# Mutations in a nanobody designed against a Sphingomonas terminase

Target, terminase from Sphingomonas sp. S-NIH.Pt15_0812: MLAPITDAIDPHANRRFAREVRDAREVRDARERRWRLAQHGYYAAQAYREHCTHMLRAAEIVHWRFDLPEAAEAARAQLSLVKAIDRLMATPAPTIGALRLKQKLRKVDGGRDRWEQAIMRDEQSLTGKV

Starting nanobody, numbered sequentially: EVQLQASGGGLVQAGGSLRLSCAASGSSFSVYAMAWYRQSPGKERELVAKSFDERTDYADSVKGRFTISNDAAKNTVDLQMNSLKPEDTAVYYCNARVSRRVYGGPFVQSVWGQGTQVTVSS

In silico complex, binder last:
């Protein structure tokens, strides 16, 4: 009795492999899409905070007061920016460039410990066992 | 993360002098304006003196008696109070407007110090 030569070629194995490759691409694409959404949310919040800063400075030129409504809006814009950064940090970095953005933000904020775990997870995911 | 520390208050007789000091500390900021406010019991906080872009301004009730001065290198502002009157009795607060670059962009904020008591006896 001889084993068929076709035992080394399994048509179901080829279909399983094709599904596995497609599924891996879908996961990667979803991860990248989530990152791009979070990143643009951060950019939008940063731009709005900058706008509010300019509006406050303009109001200060006209009025030398500390109870300007523009000051309250600038404070709200700062809080929204911090929330956008928190969402960005919670989003797994899909690339080394994404990781470098997180590392830059941690450094500028004086090394906040709350983001350390998220950055360490990305470092391991992107540079570990390779 | 920017903090103001006010000092120099106390008890003094009418006609006397006091010097208040306020120091800003923290990381990666610049101070572009500083001010002193005061609050007497039952009254709202009022501006006493301000310094902005090399310009100074004073409340009418203190002109000629009080002098605000700053040291931009040390991020400090002082209030020299001369010819003190019982009506100058109040808690004095310093305030600074600071500019920072945070998360890749400019941010301006207003920071308050703790109050320091000034009491002028007749």
């Amino acid at each position: 009795m001889l084993a068929p030569i076709t035992d080394a070629i399994d048509p179901h194995a080829n279909r399983r492999f094709a599904r596995e490759v497609r599924d891996a691409r879908e996961v990667r694409d979803a991860r990248e899409r989530r990152w791009r959404l979070a990143q643009h949310g951060y950019y939008a919040a940063q731009a709005y905070r900058e706008h509010c800063t300019h509006m406050l400075r303009a109001a200060e030129i006209v009025h030398w007061r500390f109870d300007l409504p523009e000051a309250a809006e600038a404070a709200r814009a700062q809080l929204s920016l911090v929330k956008a950064i928190d969402r960005l940090m919670a989003t797994p970095a899909p690339t080394i460039g994404a990781l470098r953005l997180k590392q830059k933000l941690r450094k500028v904020d004086g090394g906040r410990d709350r983001w350390e775990q998220a950055i360490m997870r990305d470092e391991q995911s992107l540079t570990g066992k390779v | 993360e920017v903090q103001l520390q006010a000092s120099g208050g106390g008890l003094v007789q009418a006609g006397g002098s006091l010097r208040l000091s306020c120091a800003a500390s923290g990381s990666s900021f610049s101070v572009y304006a500083m001010a002193w406010y005061r609050q007497s019991p039952g009254k709202e906080r009022e501006l006493v003196a301000k310094s902005f872009d090399e310009r100074t301004d004073y409340a009418d009730s203190v002109k000629g008696r009080f002098t605000i001065s700053n040291d931009a290198a040390k991020n400090t502002v002082d209030l020299q109070m001369n010819s003190l009157k019982p009506e100058d009795t109040a808690v004095y607060y310093c305030n600074a407007r600071v500019s920072r670059r945070v998360y890749g962009g400019p941010f301006v904020q207003s920071v308050w110090g703790q109050g320091t008591q000034v009491t002028v006896s007749s």

All structures and binding effects here were computed, and experiments might show otherwise.

## 1. Position 107

Leucine in place of Phe107 in CDR3 was inferior by the score to the starting design, which remained the reference. The phenyl ring had rested against target Arg49 and Gln78, a fit that leucine may have been too small to reproduce. The variant could not be placed reliably.

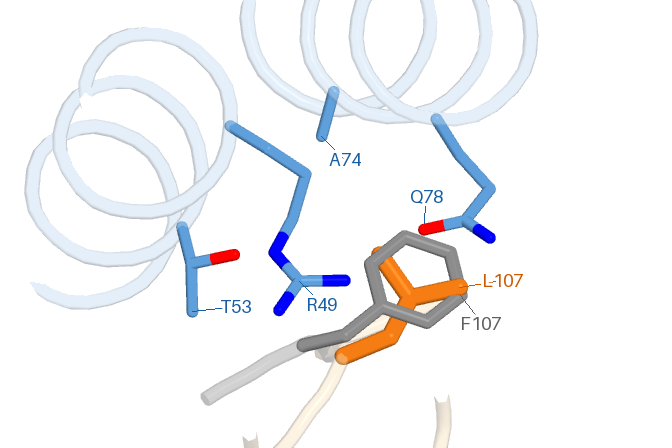
Leucine in place of Phe107 near target Arg49, Thr53, Ala74 and Gln78, with the old side chain gray, the new one orange and target residues blue. Throughout, dashed lines are the polar contacts of just the one model drawn; only those that persist from model to model count as bonds in the text.

## 2. Positions 103 and 107

Isoleucine in place of Tyr103, with glutamine in place of Phe107, was expected to reduce affinity. Tyr103 had lain against target Leu81, Ile85, Leu105 and Trp115 and hydrogen-bonded to target Asp109. Losing either CDR3 ring could have been responsible, and the new binding mode was uncertain.

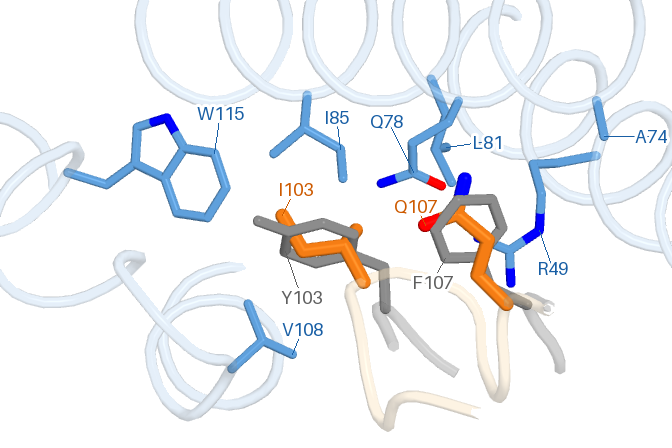
Isoleucine in place of Tyr103 and glutamine in place of Phe107, near target Arg49, Gln78, Leu81, Ile85 and Trp115.

## 3. Positions 105 and 106

Leucine in place of Gly105 and valine in place of Pro106 were together far inferior by the score. The glycine backbone had hydrogen-bonded to target Arg49, which the proline only grazed. No dependable pose emerged, and either mutation might have distorted CDR3.

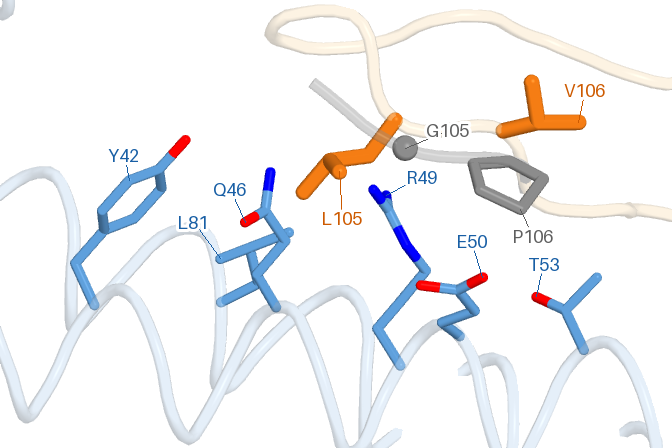
Leucine in place of Gly105 and valine in place of Pro106, laid onto the earlier pose near target Gln46, Arg49 and Glu50.

## 4. Position 52

Glycine in place of Phe52 in CDR2 was expected to enhance affinity and became part of the reference. Packing against target Trp64 nearly vanished here, and binder Tyr37 left target Phe66, but binder Asp53 gained a salt bridge to target Arg57. Removing the ring probably let the loop settle closer.

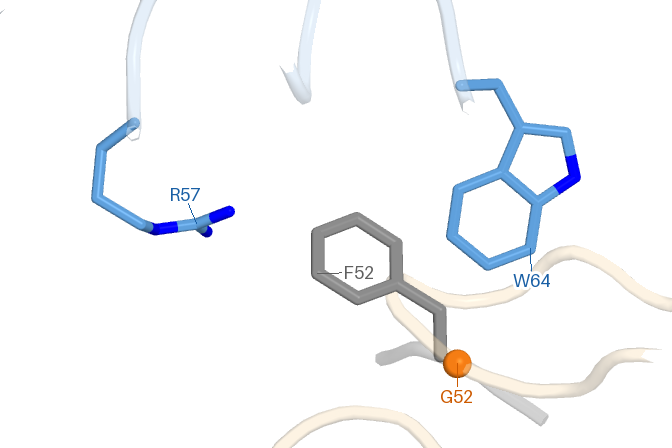
Glycine in place of Phe52, with target Arg57 and Trp64.

## 5. Position 55

With tyrosine in place of Arg55 in CDR2, the design was inferior to the reference by the score. Arginine had touched target Trp64 and hydrogen-bonded to the backbone of target Ile61. Tyrosine bonded to target Glu60 in a shifted pose, while binder Tyr32 lost Arg57 and Glu60 of the target. New framework contacts apparently did not compensate.

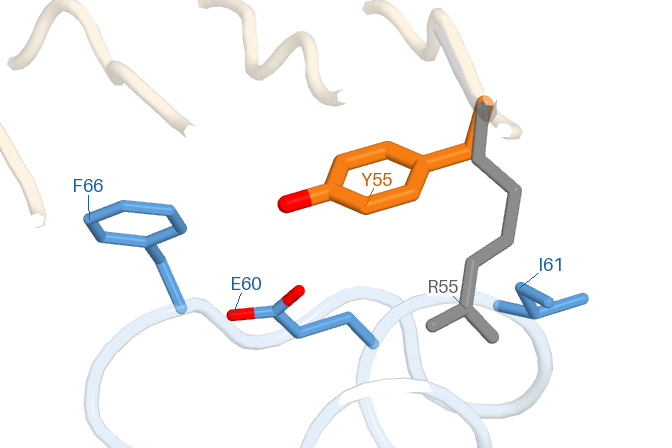
Tyrosine in place of Arg55 near target Glu60, Ile61 and Phe66, with the old binder laid onto the new pose.

## 6. Position 35

Affinity was expected to fall with glycine in place of Ala35 in CDR1. The alanine methyl had met target Phe66, whereas glycine made no lasting contact, and binder Tyr32 lost target Glu60. Although binder Tyr37 regained Phe66, the deletion probably left a gap beside that ring.

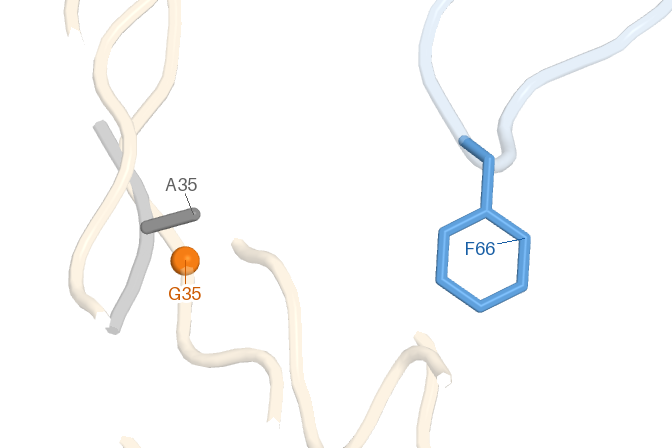
Glycine in place of Ala35, with target Phe66.

## 7. Position 53

Tyrosine in place of Asp53 in CDR2 was about level by the score and was not retained. The salt bridge to target Arg57 gave way to hydrogen bonds with target Arg57 and Glu60 and packing against target Glu60, Ile61 and Trp64, seemingly an even exchange.

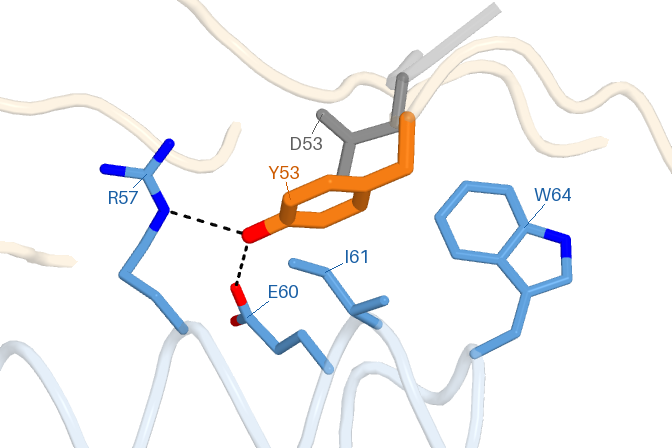
Tyrosine in place of Asp53, with target Arg57, Glu60, Ile61 and Trp64.

## 8. Position 35

Valine in place of Ala35 was superior by the score and joined Gly52 in the reference. Like alanine, it contacted target Phe66, but its branched hydrophobic side chain plausibly filled the space better. The backbone of binder Gly52 also gained a hydrogen bond to target Trp64.

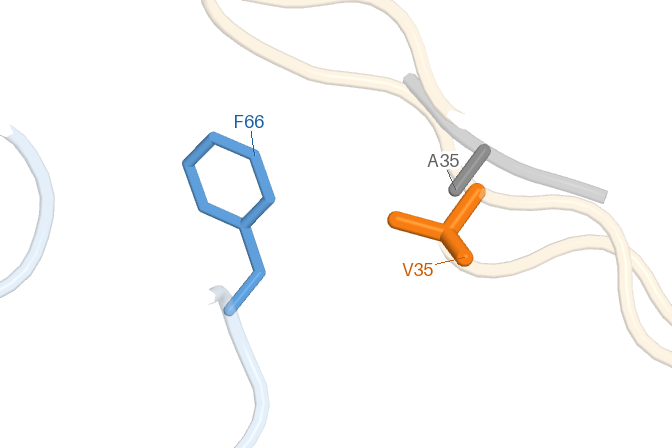
Valine in place of Ala35, with target Phe66.

## 9. Position 52

A large reduction in affinity was expected from arginine in place of Gly52. The backbone bond to target Trp64 was replaced by a bond to the backbone of target Glu60. Binder Asp53 lost its salt bridge and binder Arg55 left Trp64, suggesting that the long side chain crowded CDR2.

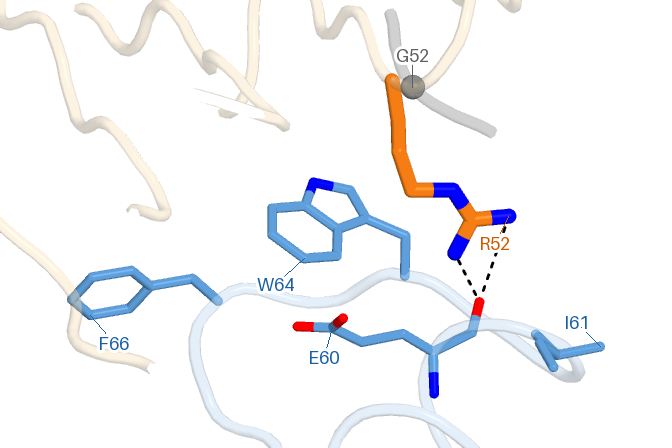
Arginine in place of Gly52, with target Glu60, Ile61, Trp64 and Phe66.

## 10. Position 32

Glutamate in place of Tyr32 in CDR1 proved far inferior by the score. Tyrosine had lain against target Arg57 and Glu60, hydrogen-bonding to the latter. Glutamate formed a salt bridge with Arg57, but binder Lys50 and Gly52 lost their bonds to target Trp64. The missing ring, and perhaps repulsion from Glu60, seemed to outweigh the new charge pair.

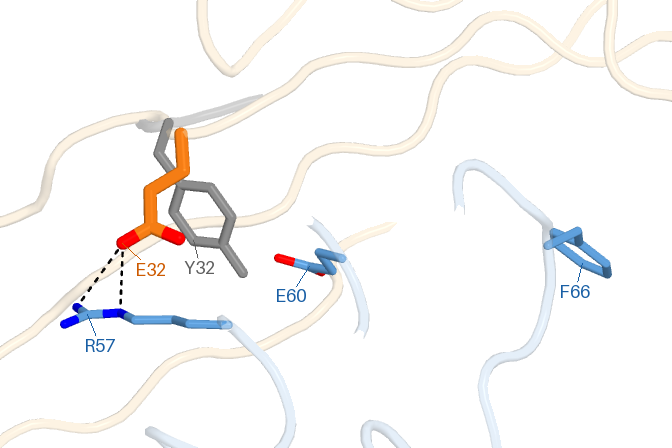
Glutamate in place of Tyr32, with target Arg57, Glu60 and Phe66.

## 11. Position 56

Isoleucine in place of Thr56 in CDR2 was expected to leave affinity essentially unchanged, and the reference stood. Both residues merely brushed target Trp64, so added hydrophobicity presumably had little to act on.

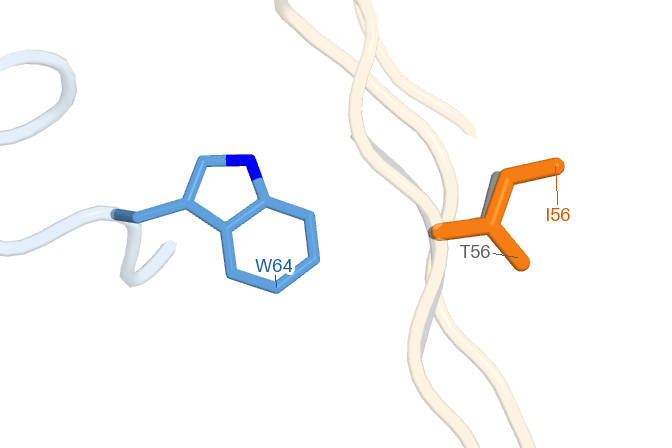
Isoleucine in place of Thr56, with target Trp64.

## 12. Position 32

Valine in place of Tyr32 was expected to reduce affinity greatly. Its pose was too uncertain to interpret, but valine, like glutamate, lacked the ring and hydroxyl that had engaged target Arg57 and Glu60.

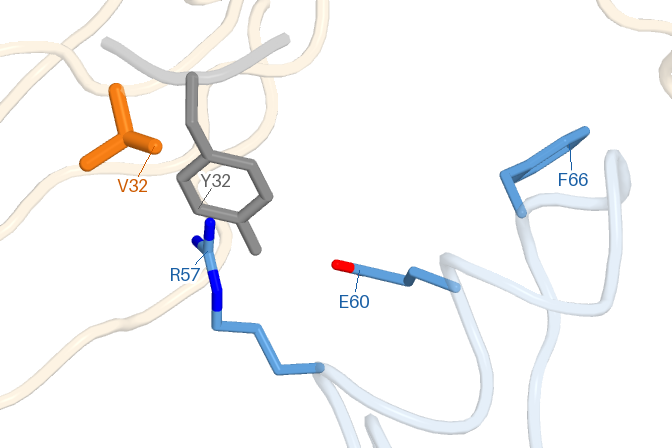
Valine in place of Tyr32, with target Arg57, Glu60 and Phe66.

## 13. Position 52

By the score, alanine in place of Gly52 was inferior. The methyl reached target Phe66, but the backbone bond to target Trp64 and the salt bridge of binder Asp53 disappeared. That bridge had also been absent with phenylalanine and arginine here, suggesting that even a small side chain disturbed the loop's fit.

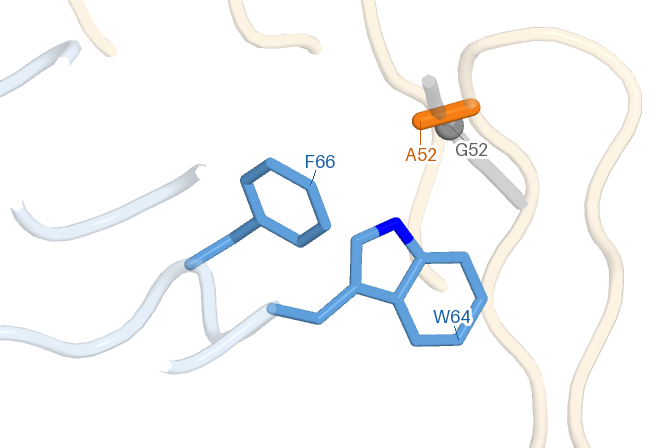
Alanine in place of Gly52, with target Trp64 and Phe66.

## 14. Position 33

Methionine in place of Ala33 in CDR1 was far inferior by the score. Alanine had sat against target Phe66, whereas methionine met target Glu60 and the pose moved. Binder Val35 lost Phe66, and binder Lys50 and Gly52 lost their bonds to target Trp64. The site was probably too tight for methionine.

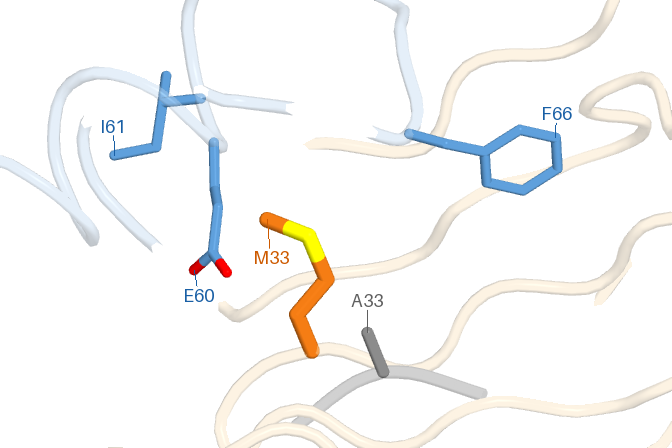
Methionine in place of Ala33, with target Glu60, Ile61 and Phe66.

## 15. Position 53

Valine in place of Asp53 was expected to reduce affinity. The salt bridge to target Arg57 was lost with no stable contact replacing it, and binder Gly52 lost its bond to target Trp64. Unlike tyrosine, valine had no polar group to offer Arg57, which may explain their different outcomes.

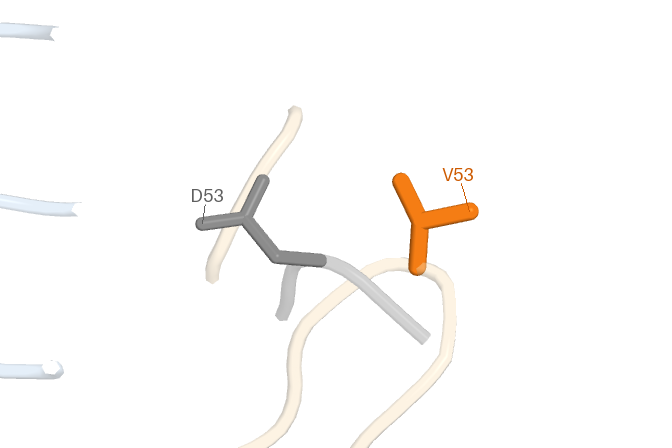
Valine in place of Asp53, with the old binder laid onto the new pose and no target residue near enough to draw.

## 16. Position 107

Isoleucine in place of Phe107 left the design far inferior by the score, and its placement was unreliable. The ring had contacted target Arg49, Ala74 and Gln78. Together with the leucine result, this suggested that a flat aromatic surface mattered beyond hydrophobicity alone.

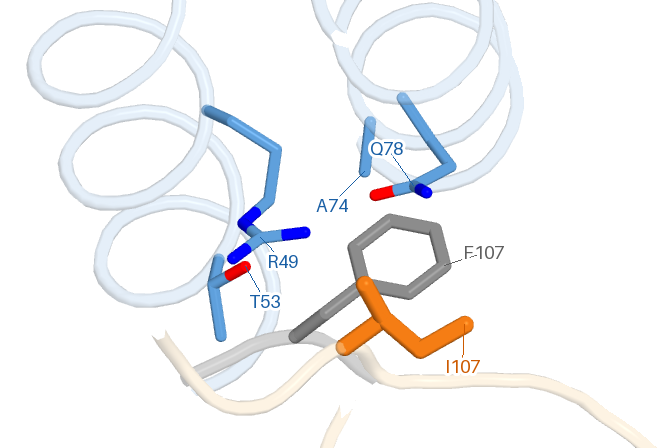
Isoleucine in place of Phe107, with target Arg49, Thr53, Ala74 and Gln78.

## 17. Positions 97 and 100

Histidine in place of Arg97, with tyrosine in place of Arg100, was expected to enhance affinity, and both CDR3 mutations entered the reference. Histidine kept arginine's packing against target Phe66 and added a hydrogen bond to its backbone. Arg100 had only skimmed target Asp109, and tyrosine made no persistent contact. The backbone of binder Pro106 gained a bond to target Arg49. Neither mutation was tried alone, so their contributions could not be separated.

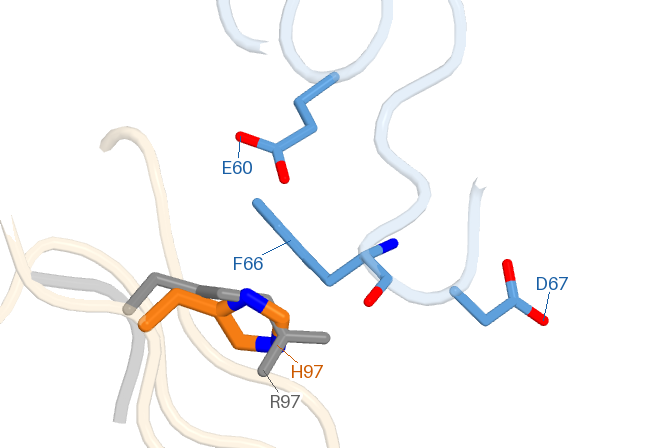
Histidine in place of Arg97, with target Glu60, Phe66 and Asp67.

## Final design and target preferences

The best design carried Val35, Gly52, His97 and Tyr100. It was far superior to the start by the score, with a confidently predicted interface.

Final sequence: EVQLQASGGGLVQAGGSLRLSCAASGSSFSVYAMVWYRQSPGKERELVAKSGDERTDYADSVKGRFTISNDAAKNTVDLQMNSLKPEDTAVYYCNAHVSYRVYGGPFVQSVWGQGTQVTVSS

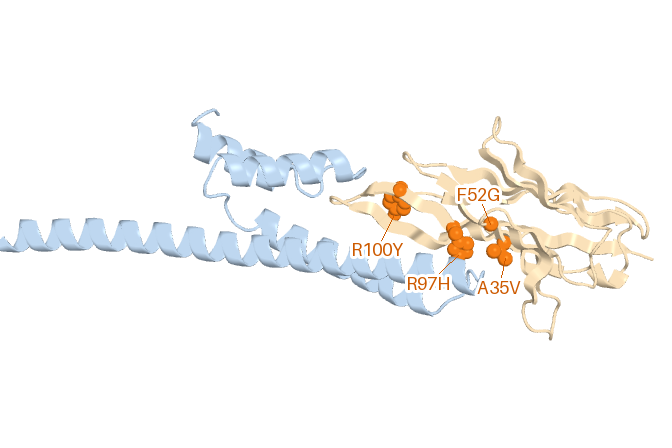
The final complex, with the target pale blue, the binder pale orange and side chains differing from the start as orange spheres.

On the target's helices, the predictions favored an aromatic residue at binder position 107, against Arg49, Ala74 and Gln78, and tyrosine at 32, against Arg57 and Glu60. They also favored keeping Tyr103, set among hydrophobic target residues and bonded to Asp109, and Gly105 and Pro106, whose backbones bonded to Arg49, although these three were only mutated in pairs.

Around the target loop bearing Trp64 and Phe66, the predictions favored a close fit: alanine at binder position 33, valine at 35, glycine at 52 and arginine at 55. Position 53 suited a polar partner for target Arg57, either aspartate or tyrosine, and His97 with Tyr100 was favored as a pair. The changes to avoid were removing the aromatic rings at 32, 103 or 107, adding bulk at 33 or 52, and stripping the side chain from 35.